Biochemist: What is the starting design, and how does it sit on its target?

Structural biologist: It is an antibody Fv against an Arm DNA-binding domain-containing protein from Gammaproteobacteria. All structures and effects here come from computer modelling rather than measurement.

Biochemist: The target sequence is MALSDTKLRGLYGKPYSGPAEITEGDGLSVRITPAGTITFQYRYRWNGKPVRLTVGRYPSTSLKYARVIVGEMRALYM

The starting Fv is VH: DVKLVESGGGLVKLGGSLKLSCAASGFTFSKFAMSWVRQTPEKRLELVATIYKDPSVTYHPDTMKGRFTISRDNAKNTLYLQMSSLKSEDTALYYCARNHPRIFFLMEYWGQGTTLTVSS VL: DVVMTQTPLSLPVSLGDPASISCRSSQSIPQIFGFTLLHWYLQKPGQSPKLLIYKLSTRYSGVPDKFSGSGSGTDFTLKISRVEAEDQGVYFCSQTSVETITFGGGTKLEIK

A model of the two together, with the target as the first chain:
């Protein structure tokens, strides 16, 4: 499922009952709390184990910034 | 040789503004992320801001947000730091640094620094 | 935020003796792609900081093999096998993540 600024703005700071995690692909995901707190994460596997790194928190961290960081992480790893 | 030369430091009153510059040479400026790092009188080092190859992609620590803005002019090989609402704790030696190409926030090369003094 | 604490703050050492500098993080430093992103800088008197060791134990280009880095979890060490006059200065550890960089408070190494 692709993320968008419009979607994140609509979710931020509002009661949330959907999935706790929404993935975009390429390892980028968001984690959303019931209070509407949104955290960007980079997910990958290392030695068969999942790894989850926090990239930043919406809105202080923008979706554009999060995509750039994950893209650079993938370039480093790949 | 990589060369980074900062300028624009000086004495500024509380609440004032100042713009720092860093002239870069000896590498392809547009292919590297760049940072400002400051050193306080107590010798502590703090990240001030980072700008990526895409100039619209920047990072400022929360303590710096709203007061300091990093920018770059790739045609002029120049990095900038616009500072406003200056406080006494902003007194420091400000370094221009070139980030490592593959390790986020690792400062590979540093300039000699330019001094900002904020007086009451 | 991760706080990096260095000890000692001041380290007087006799010429030719080994030196050891400690860096502790307030929380465990996660590995990124198998690397511990813990780094060391040296700031010689009157100079800007220079990268010395990165990724825990990798010496930067031109750094002599008398410098070695090690550690895990929250405890990290920089060792200098034989201190010479040109090794004097302030040593900083730092950690990097995908979010930011933080620095230790520094350790001043002096020949006594």
């Amino acid at each position: 499922m692709a993320l968008s600024d419009t979607k994140l703005r609509g979710l931020y700071g509002k009661p949330y009952s959907g999935p706790a995690e929404i993935t975009e692909g390429d390892g980028l995901s968001v984690r959303i709390t019931p209070a509407g707190t949104i955290t960007f994460q980079y997910r990958y596997r290392w030695n068969g184990k999942p790894v989850r790194l926090t990239v930043g928190r919406y809105p202080s961290t923008s979706l554009k910034y999060a995509r750039v960081i994950v893209g650079e992480m993938r370039a480093l790893y790949m | 040789d990589v060369k980074l030369v900062e300028s624009g430091g000086g004495l500024v009153k509380l609440g004032g503004s100042l713009k720092l510059s860093c002239a870069a040479s000896g590498f392809t400026f547009s292919k590297f992320a760049m940072s400002w790092v400051r050193q306080t009188p107590e010798k502590r080092l703090e990240l001030v801001a980072t700008i990526y190859k895409d100039p619209s992609v920047t990072y400022h620590p929360d303590t710096m947000k709203g007061r300091f803005t990093i920018s770059r002019d790739n045609a002029k090989n120049t990095l900038y730091l616009q500072m406003s609402s200056l406080k006494s704790e902003d007194t420091a030696l400000y370094y221009c640094a070139r980030n490592h190409p593959r390790i986020f926030f690792l400062m590979e090369y540093w300039g000699q620094g330019t001094t900002l003094t904020v007086s009451s | 935020d991760v706080v990096m604490t260095q000890t000692p703050l001041s380290l007087p050492v006799s010429l030719g003796d080994p030196a050891s500098i400690s860096c502790r993080s307030s929380q465990s430093i996660p590995q990124i792609f198998g690397f511990t992103l813990l780094h060391w800088y040296l700031q010689k008197p009157g100079q800007s900081p220079k990268l010395l060791i990165y990724k825990l134990s990798t010496r930067y280009s031109g750094v002599p093999d008398k410098f070695s880095g090690s550690g895990s979890g929250t405890d990290f060490t920089l060792k200098i096998s034989r201190v010479e006059a040109e090794d004097q200065g302030v040593y900083f550890c730092s950690q990097t993540s995908v979010e930011t960089i933080t620095f230790g408070g520094g350790t001043k190494l002096e020949i006594k």

Structural biologist: We number each chain sequentially, with H: for heavy, L: for light and no prefix for the target. CDR-H2 and CDR-H3 lie against the target helix bearing K64, Y65, I69 and E72. CDR-L1 sets L:F33 between that helix and the neighbouring strands, while CDR-L3 reaches V55 and R57.

Biochemist: The start is our reference. What about G to L at position L:34 with V to Y at position L:98?

Structural biologist: L:G34 grazes W46, and L:V98 rests against V55 and M73. Predicted affinity decreases, and the model cannot place the antibody reliably. Both side chains grow, so crowding is plausible, but neither mutation can be singled out.

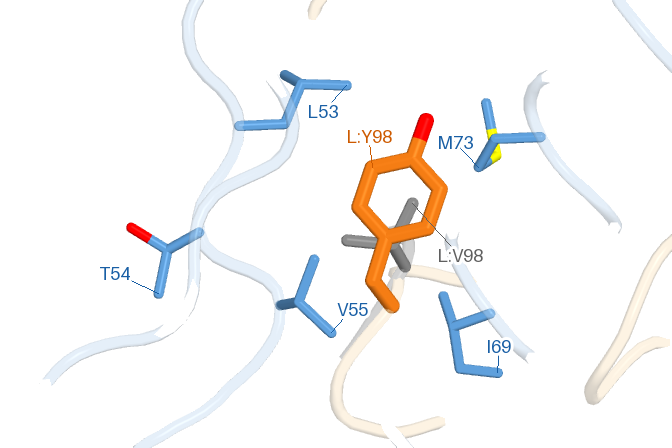
V to Y at position L:98 near L53, T54, V55, I69 and M73, with the old side chain gray, the new one orange and target residues blue. Each close-up shows one of several predicted models, with close polar atoms joined by dashes; only those that persist from model to model count as bonds in the text.

Biochemist: And F to Y at position H:104?

Structural biologist: This CDR-H3 ring lies over I69, E72 and M73. The mutation is predicted to be harmful, leaving no dependable placement. Only a hydroxyl is added, which suggests that this largely nonpolar patch has little room for it or no hydrogen-bond partner.

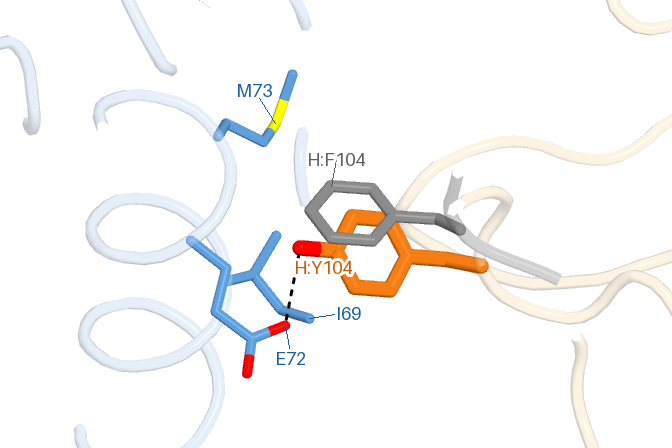
F to Y at position H:104, with I69, E72 and M73.

Biochemist: Take D to G at position H:54 and G to K at position L:34.

Structural biologist: H:D54 forms a salt bridge with K64, and L:G34 skims W46. Predicted binding is greatly reduced, and the arrangement becomes uncertain. Glycine cannot keep that bridge, though the added lysine may also contribute.

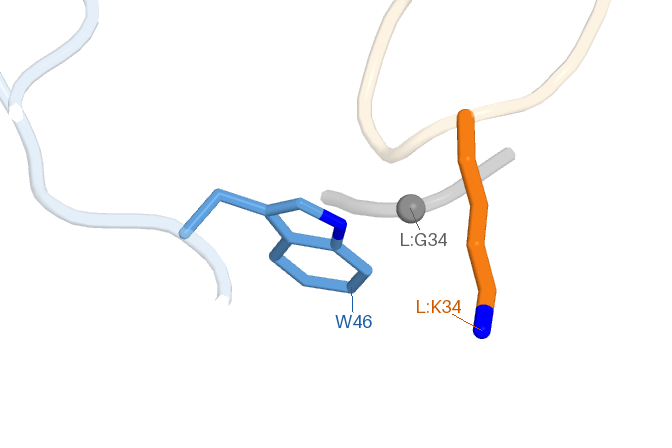
G to K at position L:34, beside W46.

Biochemist: Suppose we combine Y to D at position H:52, Y to Q at position H:59, F to V at position L:33 and E to G at position L:99.

Structural biologist: Both tyrosines contact Y65, with H:Y52 hydrogen-bonding to it and also reaching I69 and E72. L:F33 nestles among Y42, Y44, W46, M73, L76 and Y77. L:E99 touches T54 and V55 and pairs with R57. This design is predicted to bind far worse, with no trustworthy structure. Losing aromatic surface and a charge pair together probably strips away too much.

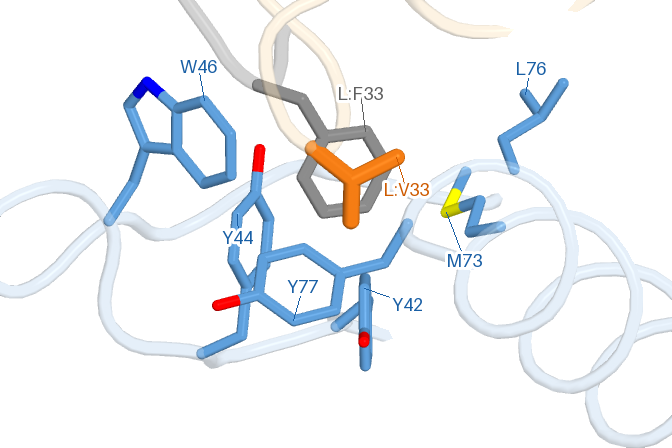
F to V at position L:33, among Y42, Y44, W46, M73, L76 and Y77.

Biochemist: What of V to W at position H:57, F to W at position H:104, G to V at position L:34 and E to V at position L:99?

Structural biologist: H:V57 meets K64, Y65 and V68, and H:F104 covers I69, E72 and M73. L:G34 borders W46, while L:E99 bridges to R57. Predicted affinity falls steeply, and no convincing complex emerges. The tryptophans may be too bulky, and valine cannot pair with R57.

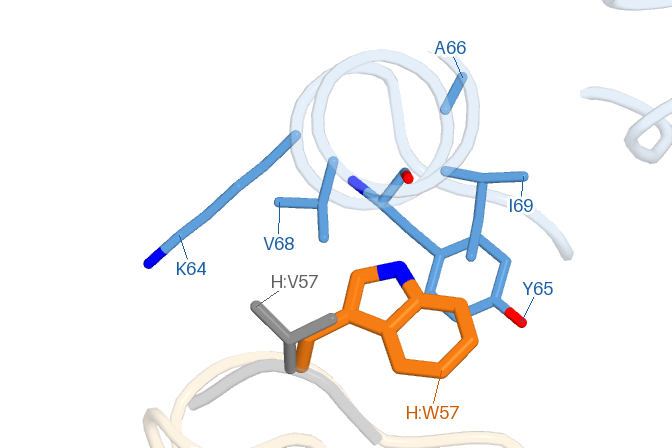
V to W at position H:57, overlaid on the earlier design's pose, with K64, Y65, A66, V68 and I69.

Biochemist: How about Y to L at position H:52 and G to T at position L:34?

Structural biologist: H:Y52 spans Y65, I69 and E72, and L:G34 just reaches W46. The pair is expected to reduce affinity. The leucine contacts Y65 and V68 without the hydrogen bond, and the threonine leans on W46. CDR-L3 gains contacts, but H:D54 loses its salt bridge and L:F33 loses Y42. Perhaps leucine seats CDR-H2 less well than a flat ring does.

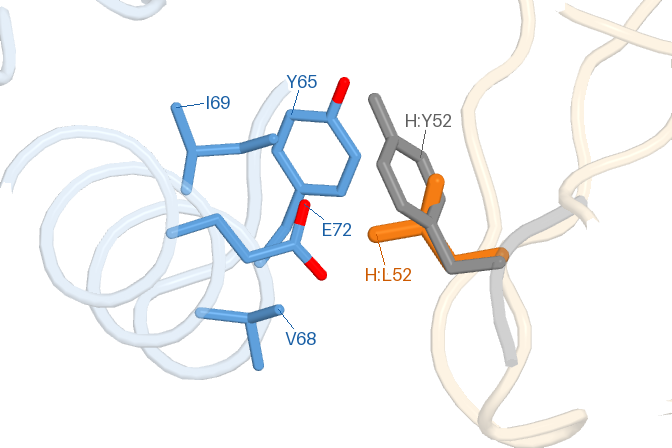
Y to L at position H:52, with Y65, V68, I69 and E72.

Biochemist: What does D to E at position H:54 do?

Structural biologist: The aspartate pairs with K64. With glutamate, predicted binding is reduced. The longer side chain finds no lasting partner, and a new bridge from H:K53 to E72 evidently does not compensate. The charge is identical, so geometry seems to matter here.

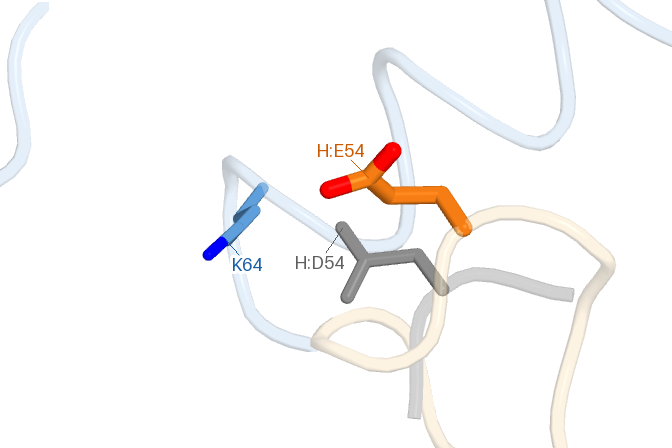
D to E at position H:54, near K64.

Biochemist: Consider I to L at position H:103 with G to E at position L:34.

Structural biologist: H:I103 has no consistent target contact, and L:G34 brushes W46. Predicted affinity increases, making this the reference. H:L103 reaches L76, while L:E34 still only skims W46. H:F105 also gains I69, and L:I32 gains M73. Better nonpolar packing along the helix is a likely reason, though the mutations' shares are unknown.

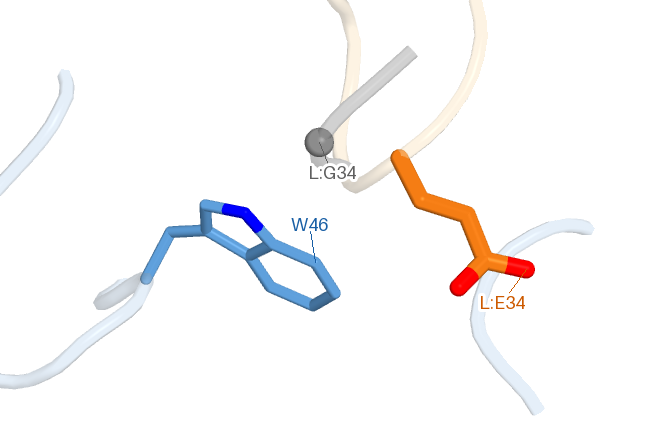
G to E at position L:34, beside W46.

Biochemist: From there, what about V to M at position H:57 and E to S at position L:99?

Structural biologist: H:V57 sits against K64, Y65 and V68. L:E99 lies along V55 and G56 and bridges to R57. The combination is predicted to be very harmful, and the binding mode is unresolved. Serine forfeits the charge pair, and methionine may overfill the valine's space. These positions never change alone, so either could be responsible.

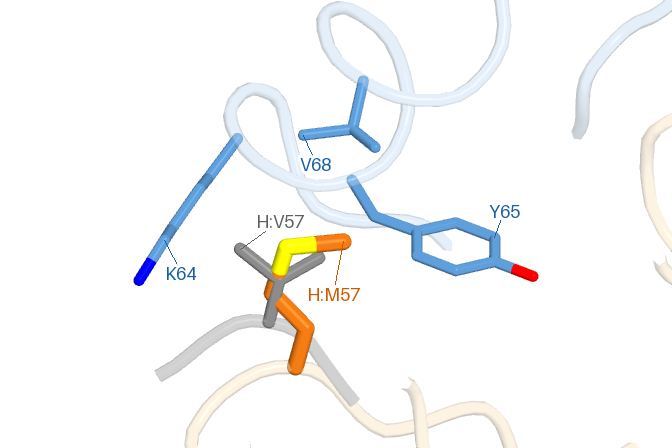
V to M at position H:57, with K64, Y65 and V68.

Biochemist: And Y to F at position H:52, S to D at position H:56 and F to H at position L:33?

Structural biologist: In this reference H:Y52 touches Y65 and V68, H:S56 hydrogen-bonds to K64, and L:F33 fills the aromatic pocket around Y44. Predicted binding is improved, and all three carry forward. H:F52 adds I69, and H:D56 makes a salt bridge with K64. L:H33 gives up M73 and L76 but hydrogen-bonds to Y42 and keeps a backbone bond to Y44. Each plausibly helps, by matching a nonpolar ring to the helix, an acid to lysine or a polar ring to tyrosine.

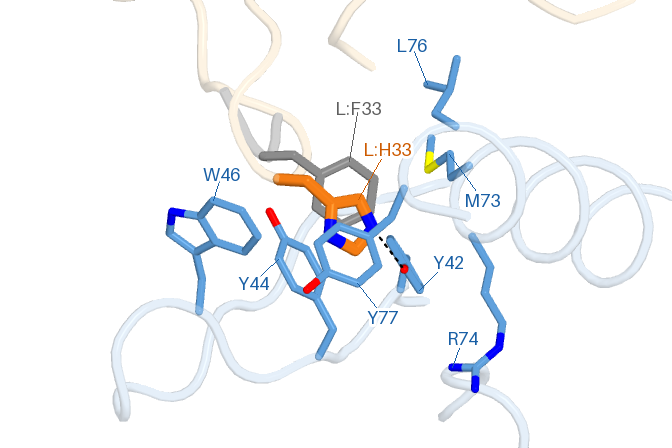
F to H at position L:33, with Y42, Y44, W46, M73, R74, L76 and Y77.

Biochemist: What happens with I to T at position L:32?

Structural biologist: The isoleucine lies against L53 and M73. Predicted affinity decreases sharply. The antibody shifts, and the threonine contacts Y77 instead. L:H33 loses Y42, including the hydrogen bond, and H:F52 loses V68. I infer that the isoleucine is a hydrophobic anchor that positions its neighbours.

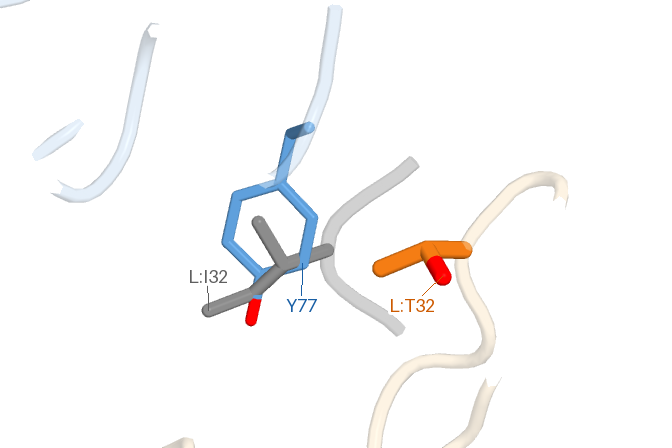
I to T at position L:32 near Y77, with the old binder overlaid on the new pose.

Biochemist: And F to H at position L:35?

Structural biologist: That phenylalanine makes only glancing contact with L76. The mutation is expected to enhance affinity and joins the reference. L:H35 rests on L76 and hydrogen-bonds to its backbone. L:I32 and L:H33 also reach L76, and L:E34 hydrogen-bonds to W46, although H:L103 lets go of L76 and L:H33 of W46. Histidine probably suits the helix end, where backbone carbonyls often lack partners.

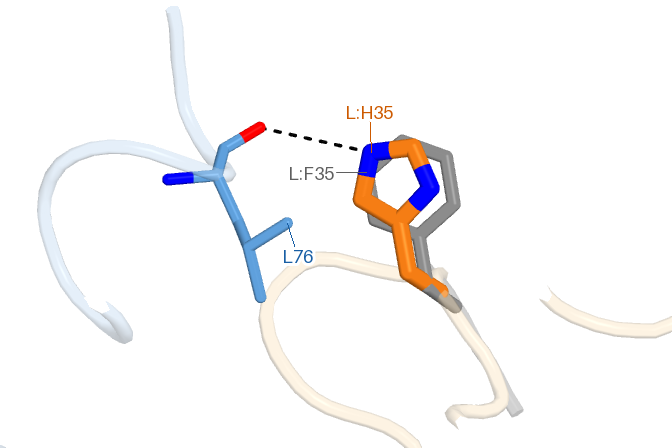
F to H at position L:35, beside L76.

Biochemist: Take D to Y at position H:54, R to N at position H:102, F to Q at position H:104 and H to F at position L:33.

Structural biologist: H:D54 pairs with K64, H:R102 grazes E72, H:F104 now contacts V68 and E72, and L:H33 bonds to Y42 and Y44. The design is predicted to bind much worse. H:Y54 has no stable partner, H:N102 touches A75, and H:Q104 keeps its predecessor's contacts. L:F33 regains W46 and M73 but lacks the hydrogen bonds. Those bonds and the lost salt bridge may explain the drop, along with a looser CDR-H2 fit on V68 and I69.

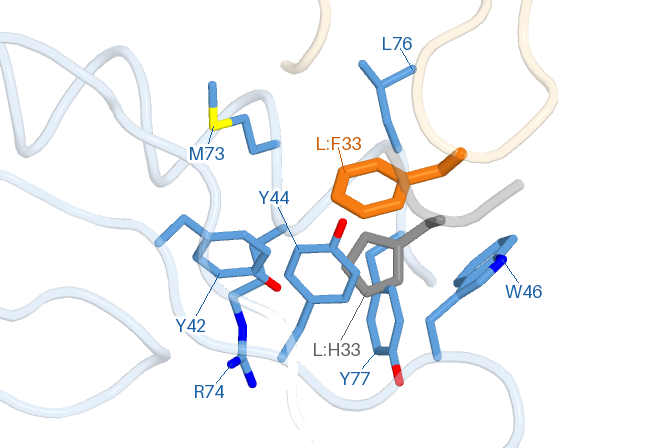
H to F at position L:33, with Y42, Y44, W46, M73, R74, L76 and Y77.

Biochemist: What about Y to F at position H:59, I to V at position L:29, T to D at position L:58 and T to N at position L:96?

Structural biologist: H:Y59 leans on Y65, and the others have no persistent target contact. Together they are predicted to be helpful, giving a new reference. H:F59 keeps Y65, and the light-chain replacements remain out of contact. H:F104 trades V68 and a backbone bond to E72 for I69 and M73, H:F105 leaves Y65, and L:E99 recovers its bridge to R57, which had lapsed. The effect may be indirect, since contacts at the mutated sites don't explain it.

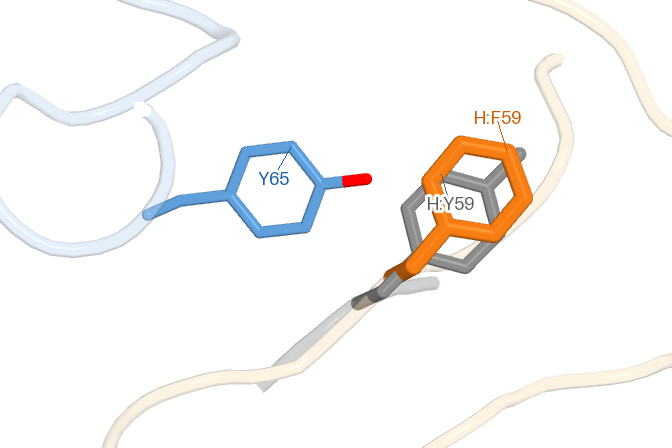
Y to F at position H:59, against Y65.

Biochemist: How does L to R at position H:103 fare?

Structural biologist: The leucine now only brushes L76. Predicted binding is strongly reduced. Arginine touches L76 just as lightly, and L:E34 gains a hydrogen bond to W46. However, L:P30 loses L53, L:H33 loses L76, and the R57 bridge breaks. A long, charged side chain here may unsettle the neighbouring light-chain loops.

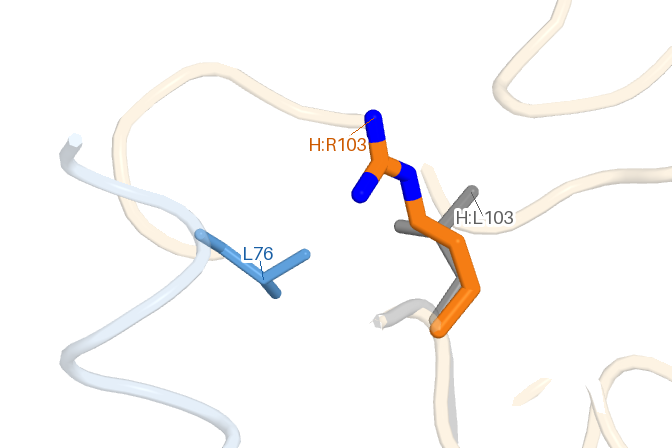
L to R at position H:103, near L76.

Biochemist: And R to G at position H:102, P to L at position L:30 and E to G at position L:34?

Structural biologist: H:R102 skims E72 and L76, L:P30 touches L53, and L:E34 lies against W46. Predicted affinity drops substantially. H:G102 makes a backbone hydrogen bond to E72, L:L30 keeps L53, and L:G34 retains only slight contact with W46. H:L103 gains L76 and L:H33 gains W46, but the R57 bridge disappears again. Adding glycines and removing a proline may leave the loops too flexible.

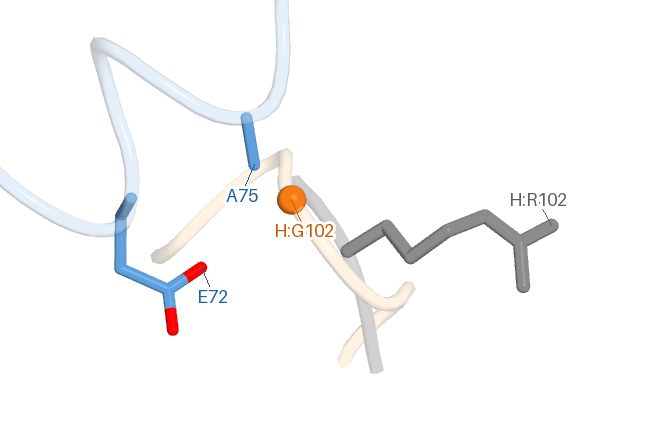
R to G at position H:102, with E72 and A75.

Biochemist: Which design comes out best overall?

Structural biologist: The one that introduces H:F59. It also carries H:F52, H:D56, H:L103, L:V29, L:H33, L:E34, L:H35, L:D58 and L:N96. It is predicted to bind far better than the start, with a confidently modelled interface.

Its sequence is VH: DVKLVESGGGLVKLGGSLKLSCAASGFTFSKFAMSWVRQTPEKRLELVATIFKDPDVTFHPDTMKGRFTISRDNAKNTLYLQMSSLKSEDTALYYCARNHPRLFFLMEYWGQGTTLTVSS VL: DVVMTQTPLSLPVSLGDPASISCRSSQSVPQIHEHTLLHWYLQKPGQSPKLLIYKLSDRYSGVPDKFSGSGSGTDFTLKISRVEAEDQGVYFCSQNSVETITFGGGTKLEIK

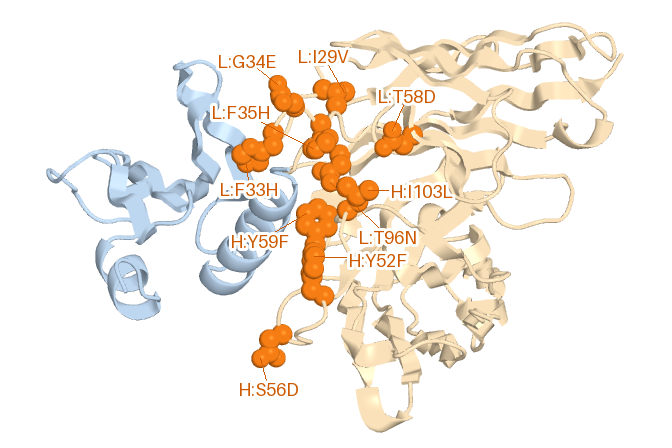
The final complex, with the target pale blue, the binder pale orange and side chains that differ from the start as orange spheres.

Biochemist: So what does this target want from a binder?

Structural biologist: The predictions favor nonpolar cover for the helix: phenylalanines at H:52, H:59 and H:104, and compact valines at H:57 and L:98. They favor acids facing the basic residues, with aspartates at H:54 and H:56 for K64 and glutamate at L:99 for R57. In CDR-L1, they favor isoleucine at L:32 against L53 and M73, and histidines at L:33 and L:35 to hydrogen-bond with Y42 and the L76 backbone.

The clearest things to avoid, each seen alone, are a hydroxyl on H:F104, a longer acid at H:54, threonine at L:32 and arginine at H:103. Enlarging the valines, removing the acid at L:99 and loosening the loops also look unfavorable, though that evidence comes only from combined mutations.